Designing a minibinder against a DUF6625 family protein

The target is a DUF6625 family protein from Pseudomonadaceae: MFDSRSGSVTGNPSICFVIPYFGSWPFWMPLFLESCRRNPDIDWLLFTDCGTPPDLPHNVRIEHISYVDYCTLVSERLGIDFAPDNAYKLCDIKPALGYIHEDSLQGYDFWAFGDLDVAAAKTE

The starting binder, and first parent, is: MRFYFYPDFYLIYNNEGKSSIKTVKFEAESESISDIKKELEEKIKKEKDPAIIKVLRFFLSLL

Here is the predicted structure of the unmutated complex.
């Protein structure tokens, strides 16, 4: 007996936040991961050349890829020559991440991007 | 000491047909993190959209 499964289900929407990040993890990465762990109803998909942090939450997935190969993927998906010499230029493609990574996002009601390092509380 | 908290989170429908964006922003500054948390908790109580509630709770966990 098979259930019919809808791709859009009311009441409990699924969300995947997409983050391309390259170089080395920021010092606050453990705090970010703890927040991810506390919120298991949001999934996180990281594309990165950094190492896998210890004790990774179950809702955080890491796809290892070199920066060069990632830029090649972006260029192929968008039909452009995207090859910036530093990873700070990745902010330019954030609105397009859902298209770039659509195969990885199948089955989610929403995908997401944002600015989470700016979201941290500051002291003066 | 003054705290600043300006998270943003853009939700995009992952369905064919219509593109739409839900922008979830929260902007607060205070000398008390407790006051920022209370403001965010009140926003969560008033919110009806289950996707936005998930995001606001994630914001709360950053504090």
């Amino acid at each position: 007996m098979f259930d019919s499964r809808s791709g859009s289900v009311t009441g409990n929407p699924s969300i995947c936040f997409v983050i391309p990040y390259f170089g080395s993890w920021p010092f606050w990465m453990p705090l970010f991961l703890e927040s991810c762990r506390r919120n298991p109803d949001i999934d996180w998909l990281l594309f990165t050349d950094c190492g896998t942090p210890p004790d990774l939450p179950h809702n955080v997935r890491i796809e290892h890829i070199s920066y060069v190969d990632y830029c090649t993927l972006v260029s192929e998906r968008l039909g452009i020559d995207f090859a910036p010499d530093n990873a700070y230029k990745l902010c330019d493609i954030k609105p397009a991440l859902g298209y770039i990574h659509e195969d990885s996002l199948q089955g989610y009601d929403f995908w997401a991007f944002g600015d989470l390092d700016v979201a941290a509380a500051k002291t003066e | 000491m003054r705290f600043y908290f300006y998270p943003d989170f853009y939700l995009i429908y992952n369905n064919e047909g219509k593109s739409s964006i839900k922008t979830v922003k929260f902007e607060a500054e205070s000398e008390s993190i407790s006051d920022i948390k209370k403001e965010l908790e009140e926003k969560i109580k008033k919110e009806k959209d289950p996707a936005i509630i998930k995001v606001l709770r994630f914001f709360l966990s950053l504090l």

All structures and changes in binding described here are computed, not measured.

What is the effect of M1T/F3W/Y10M/L11W on binding to the target? Strongly negative, in the prediction. All four swaps lie in the binder's first strand. M10 still touches target F113 but lacks the tyrosine's backbone hydrogen bond to it, and binder D8 loses its own to target D115. Weaker strand pairing may outweigh W11's added contact with target A112.

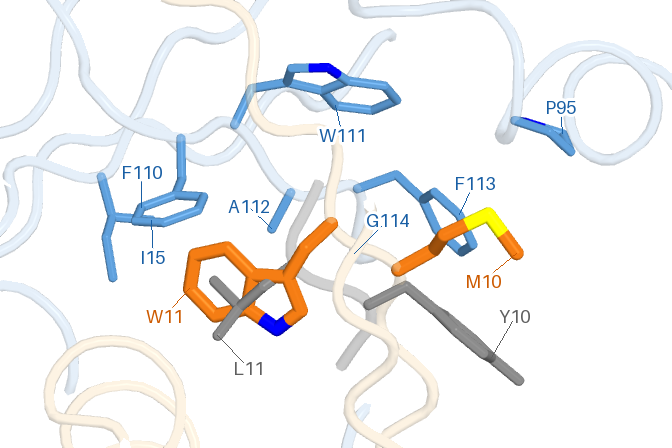
L11W and Y10M near target I15, F110 and F113, with old side chains gray, new ones orange and target residues blue. Here and below, any dashes link polar atoms that lie close in one sampled model; the text goes by what most predictions agree on, which may be fewer bonds.

P7S/K22Q/I33V/A51L would impair recognition of the target: true? True, predicted recognition suffers. In the binder's second helix, L51 reaches target I15, but neighbouring binder K54 loses that contact. In the second strand, Q22 gives up the lysine's contact with target F110. Either loss could contribute.

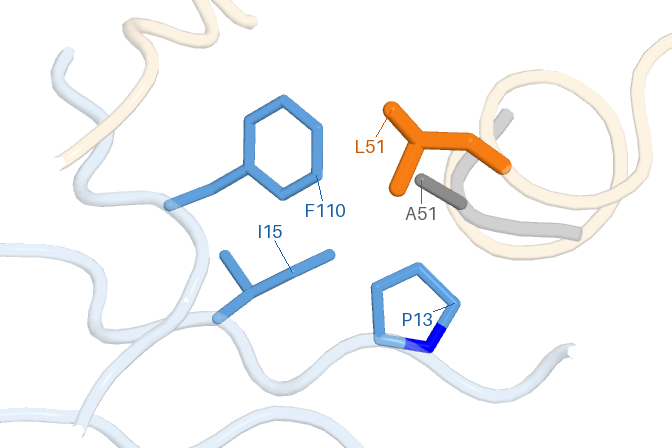
A51L beside target P13, I15 and F110.

Would you expect L11I/A51E to destabilise the complex? Yes, it is predicted to be greatly destabilised. No reliable binding arrangement emerges, so the new contacts are unknown. In the parent, L11 and A51 cover a nonpolar patch of target P13, I15 and F110, which may suit a charged glutamate poorly.

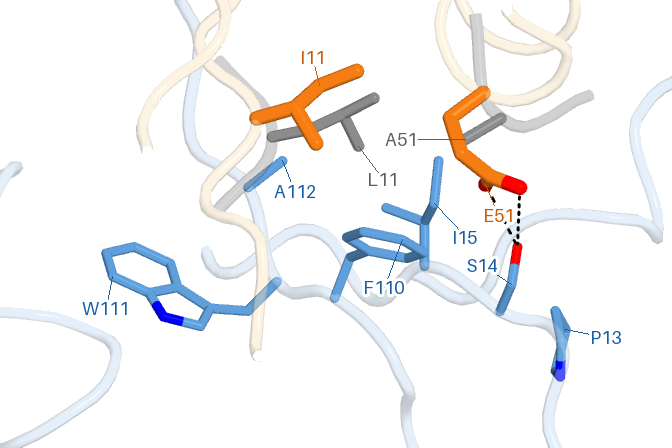
A51E and L11I with target P13, I15 and F110.

Does M1R/A51R make a better or a worse binder? A far worse one, by prediction, again with no trustworthy placement. The parent's M1 touches target T123, and its A51 rests on target P13 and F110. Long, charged arginines may be hard to accommodate there.

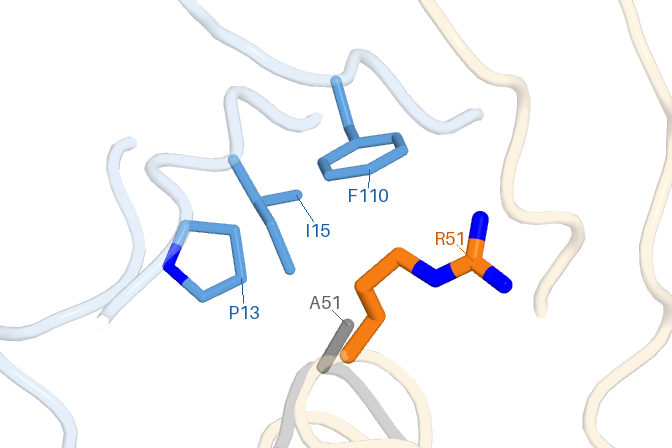
A51R with target P13, I15 and F110.

What does D8S/F58M do to binding? The computed effect is negative. Binder S8 keeps the backbone bond to target D115. In the second helix, M58 still meets target W44 and L116, but loses the contact with target S35 and the backbone bond to target N39. A rigid ring may seat this helix better than flexible methionine.

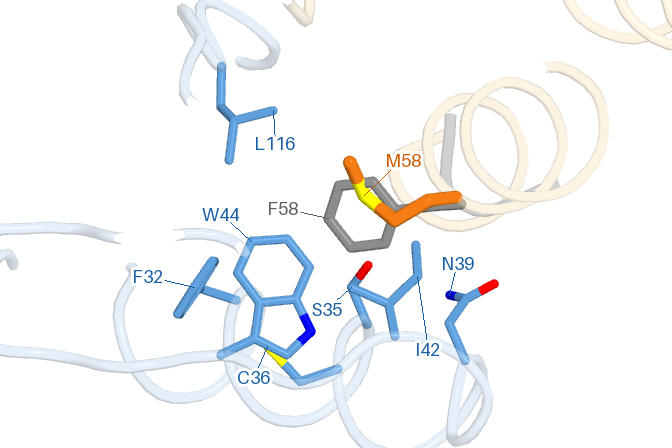
F58M among target S35, N39, W44 and L116.

Is it true that Y13P/P50K would impair recognition? No, predicted recognition improves, and this design becomes the parent. Binder P13, in the loop after the first strand, keeps the tyrosine's contact with target F110. K50, in the second helix, hydrogen bonds to the backbone of target G11, which proline only touched. That bond or a stiffer loop may help, but this round cannot separate them.

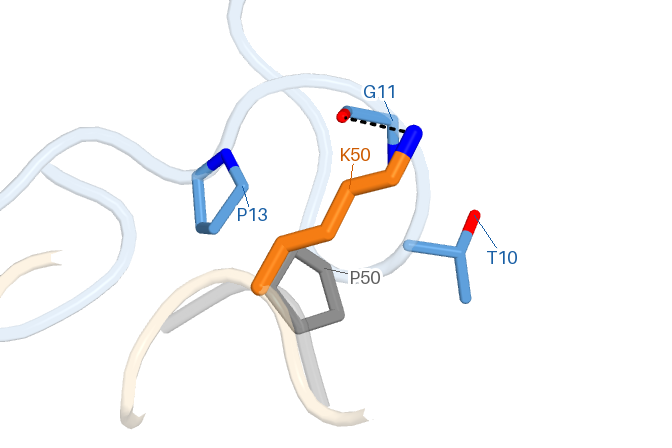
P50K beside target T10, G11 and P13.

Should Y4Q/F5V/Y6M/F9N be expected to destabilise the complex? Yes, severely, in the model. Binder positions 4 to 6 have little contact to lose, whereas the parent's F9 nestles among target F17, W44, G114 and L116. Small, polar N9 only grazes the target, and the backbone bonds from binder D8 and Y10 disappear. Losing that ring is the likeliest cause.

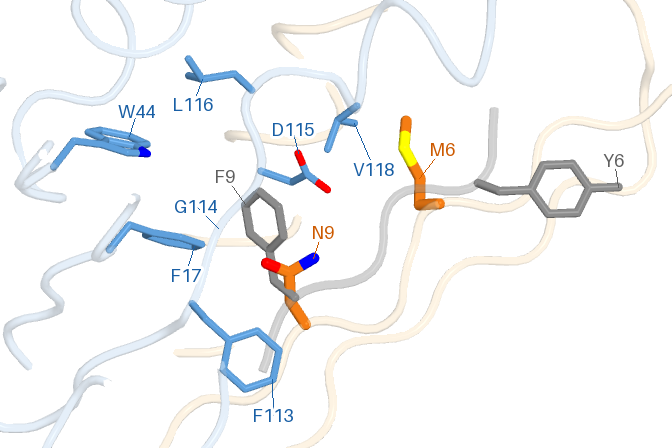
F9N and Y6M with target F17, W44 and L116.

Is the binder better or worse with L11T/I12V? It is predicted to be much worse. Binder T11 loses the leucine's contact with target I15. V12 gives up both the backbone bond to target W111 and the packing against target W111 and F113. These smaller side chains may hold the end of the strand less securely.

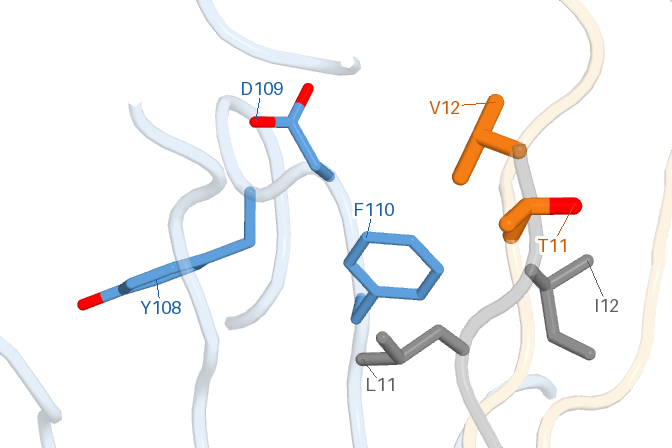
I12V and L11T near target Y108, D109 and F110, with the old binder overlaid on the new pose.

What is the predicted effect of F5L/K22L on binding? Negative. Binder L5 still skims target V118 and L22 still meets target F110, so their own contacts do not explain it. Elsewhere, binder F9 loses target W44, and binder S61 loses a backbone bond to target S35.

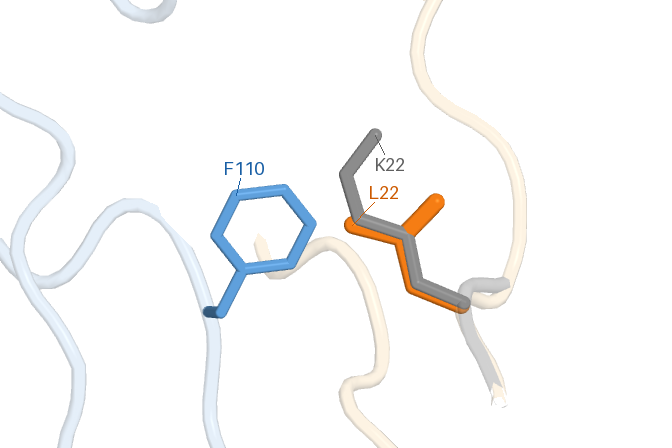
K22L beside target F110.

Y6R/P7Q/I12L/V55I would impair recognition: true or false? False, computed recognition improves, and this becomes the parent. The binder shifts along the target strand: L12 bonds backbone to backbone with target D109 instead of W111, which now pairs with binder Y10. Where proline had no lasting contact, Q7 touches target F17 and bonds to the backbone of target F113. Binder I55 rests on target I15, while R6 makes no steady contact. Binder D8 loses its bond to target D115 but also escapes that residue's like charge. No single swap can take the credit.

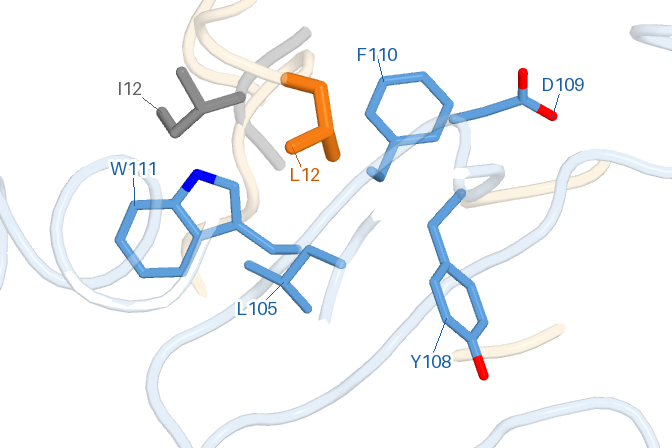
I12L near target Y108, D109, F110 and W111, with the old binder overlaid on the new pose.

How does G17K/S30E affect binding? Negatively, the prediction says. These loop and second-strand positions have no steady target contact before or after, yet the binder shifts and its Q7 loses target F17 and F113. The effect seems indirect, perhaps because the loop needs glycine's flexibility.

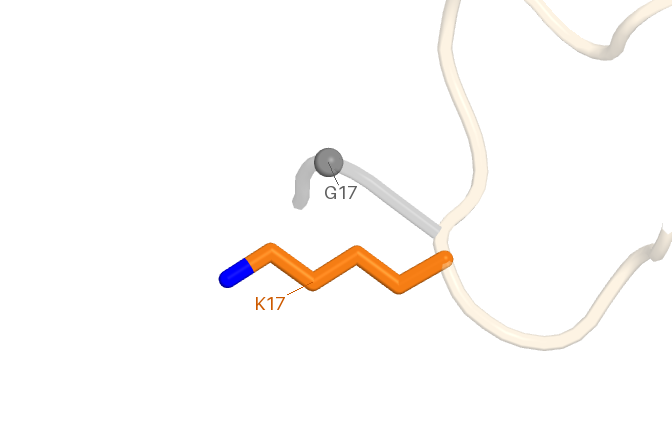
G17K, with the old binder overlaid on the new pose and no target residue close enough to draw.

Would Y10W/K54R/I55M/F58S give a better or a worse binder? A far worse one, as modelled. In the second helix, R54 loses the lysine's hydrogen bond to target N12 and its packing on target I15 and I42. Of the phenylalanine's partners, little S58 keeps only target N39. The binder also shifts, pairing its W10 with target F113. M55 touches more of the target, apparently without compensating.

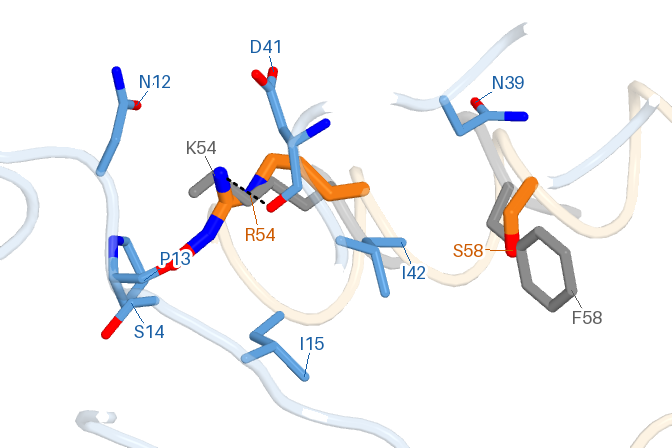
K54R and F58S with target N12, I15, N39 and D41.

What is the effect of L11P/L12I on binding? Neutral, by prediction, so the parent stays. Binder P11 still touches target F110, and I12 keeps the backbone bond to target D109 while also reaching target L105. Both swaps are nonpolar and seem to preserve what matters here.

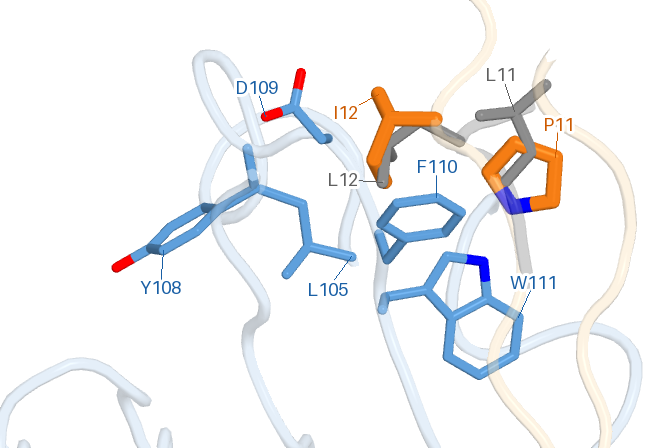
L12I and L11P beside target L105, D109 and F110.

Is it true that F9H/I55V would impair recognition? Yes, predicted recognition declines. Binder H9 leaves target F110 and A112, V55 leaves target I15, and both meet target F17 as the binder shifts and Q7's contacts vanish. A more polar ring and a shorter side chain may hold the parent's alignment less well.

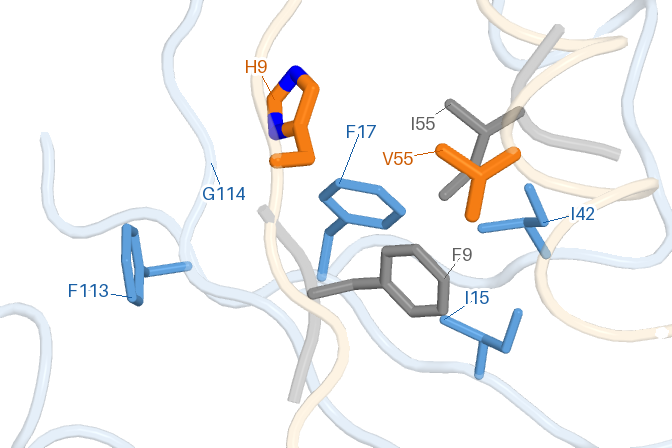
F9H and I55V near target I15 and F17, with the old binder overlaid on the new pose.

Would you expect Y10K/A51M to destabilise the complex? Yes, the modelled complex is much less stable. Binder M51 adds a contact with target I15, but K10 pairs with target F113 instead of W111, and binder Q7 loses its hold. The altered strand alignment may cost more than the added packing returns.

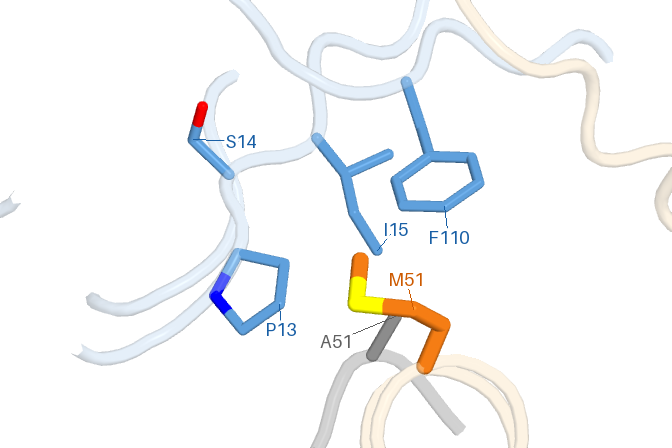
A51M beside target P13, I15 and F110.

Does F9Y/Y10W/I55F/L62G turn this into a better or a worse binder? Worse, in the prediction. Binder F55 spreads over target I15, F17 and I42, but the binder shifts: Y9 leaves target F110 and A112, and W10 lacks the backbone bond to target W111. Near the helix's end, G62 has no side chain to replace leucine against target V118 and A119.

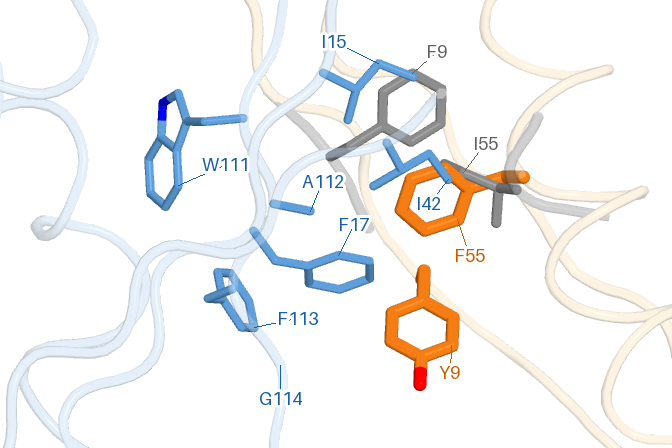
I55F and F9Y with target I15, F17, I42 and A112.

What effect does Y10D/L11I/A51K/F58Y have on binding? A negative one, as computed. Binder D10 and K51 keep their predecessors' partners, but I11 only brushes target F110, and Y58 trades target S35 and V118 for F17 and I42. Binder K54 also loses packing on target I15 and D41, suggesting a less snug helix.

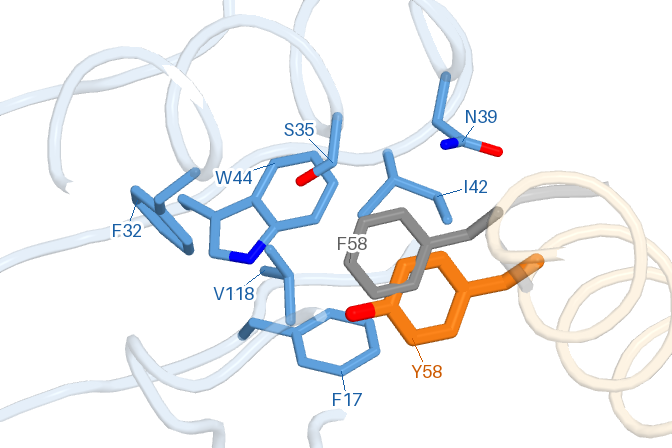
F58Y among target F17, N39, I42 and W44.

The best design overall in these predictions carries Y13P/P50K and Y6R/P7Q/I12L/V55I: MRFYFRQDFYLLPNNEGKSSIKTVKFEAESESISDIKKELEEKIKKEKDKAIIKILRFFLSLL

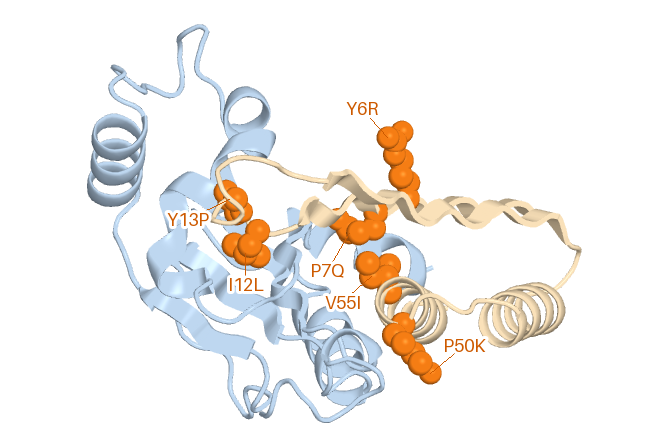
The final complex, with the target pale blue, the binder pale orange and side chains that differ from the start as orange spheres.

What does this target want from a binder? The predictions favor a strand and a helix working together. Along the strand and its loop, binder Y10 and L12 pair with the backbone of target W111 and D109, polar Q7 bonds to target F113, and the nonpolar ring of F9 covers target F110 and A112. Binder positions 11 and 12 suit nonpolar residues, with two leucines or proline and isoleucine faring comparably.

On the binder's helix, the predictions favor K50 and a small A51 against target P13, lysine at 54 for hydrogen bonds to target N12, P13 and D41, and isoleucine at 55 against target I15. Farther along, they favor aromatic F58 against target W44, small polar S61 bonding to target S35 and N39, and nonpolar L62 against target V118 and A119.

They disfavor larger or charged residues at binder position 51, more polar ones at 9, shrinking 11 and 12 to threonine and valine, and replacing Y10, K22 or F58. Each of those swaps comes with others, so these are trends rather than isolated effects. Added local contacts repeatedly fail to improve predicted binding when the strand's backbone pairing is lost or displaced with them.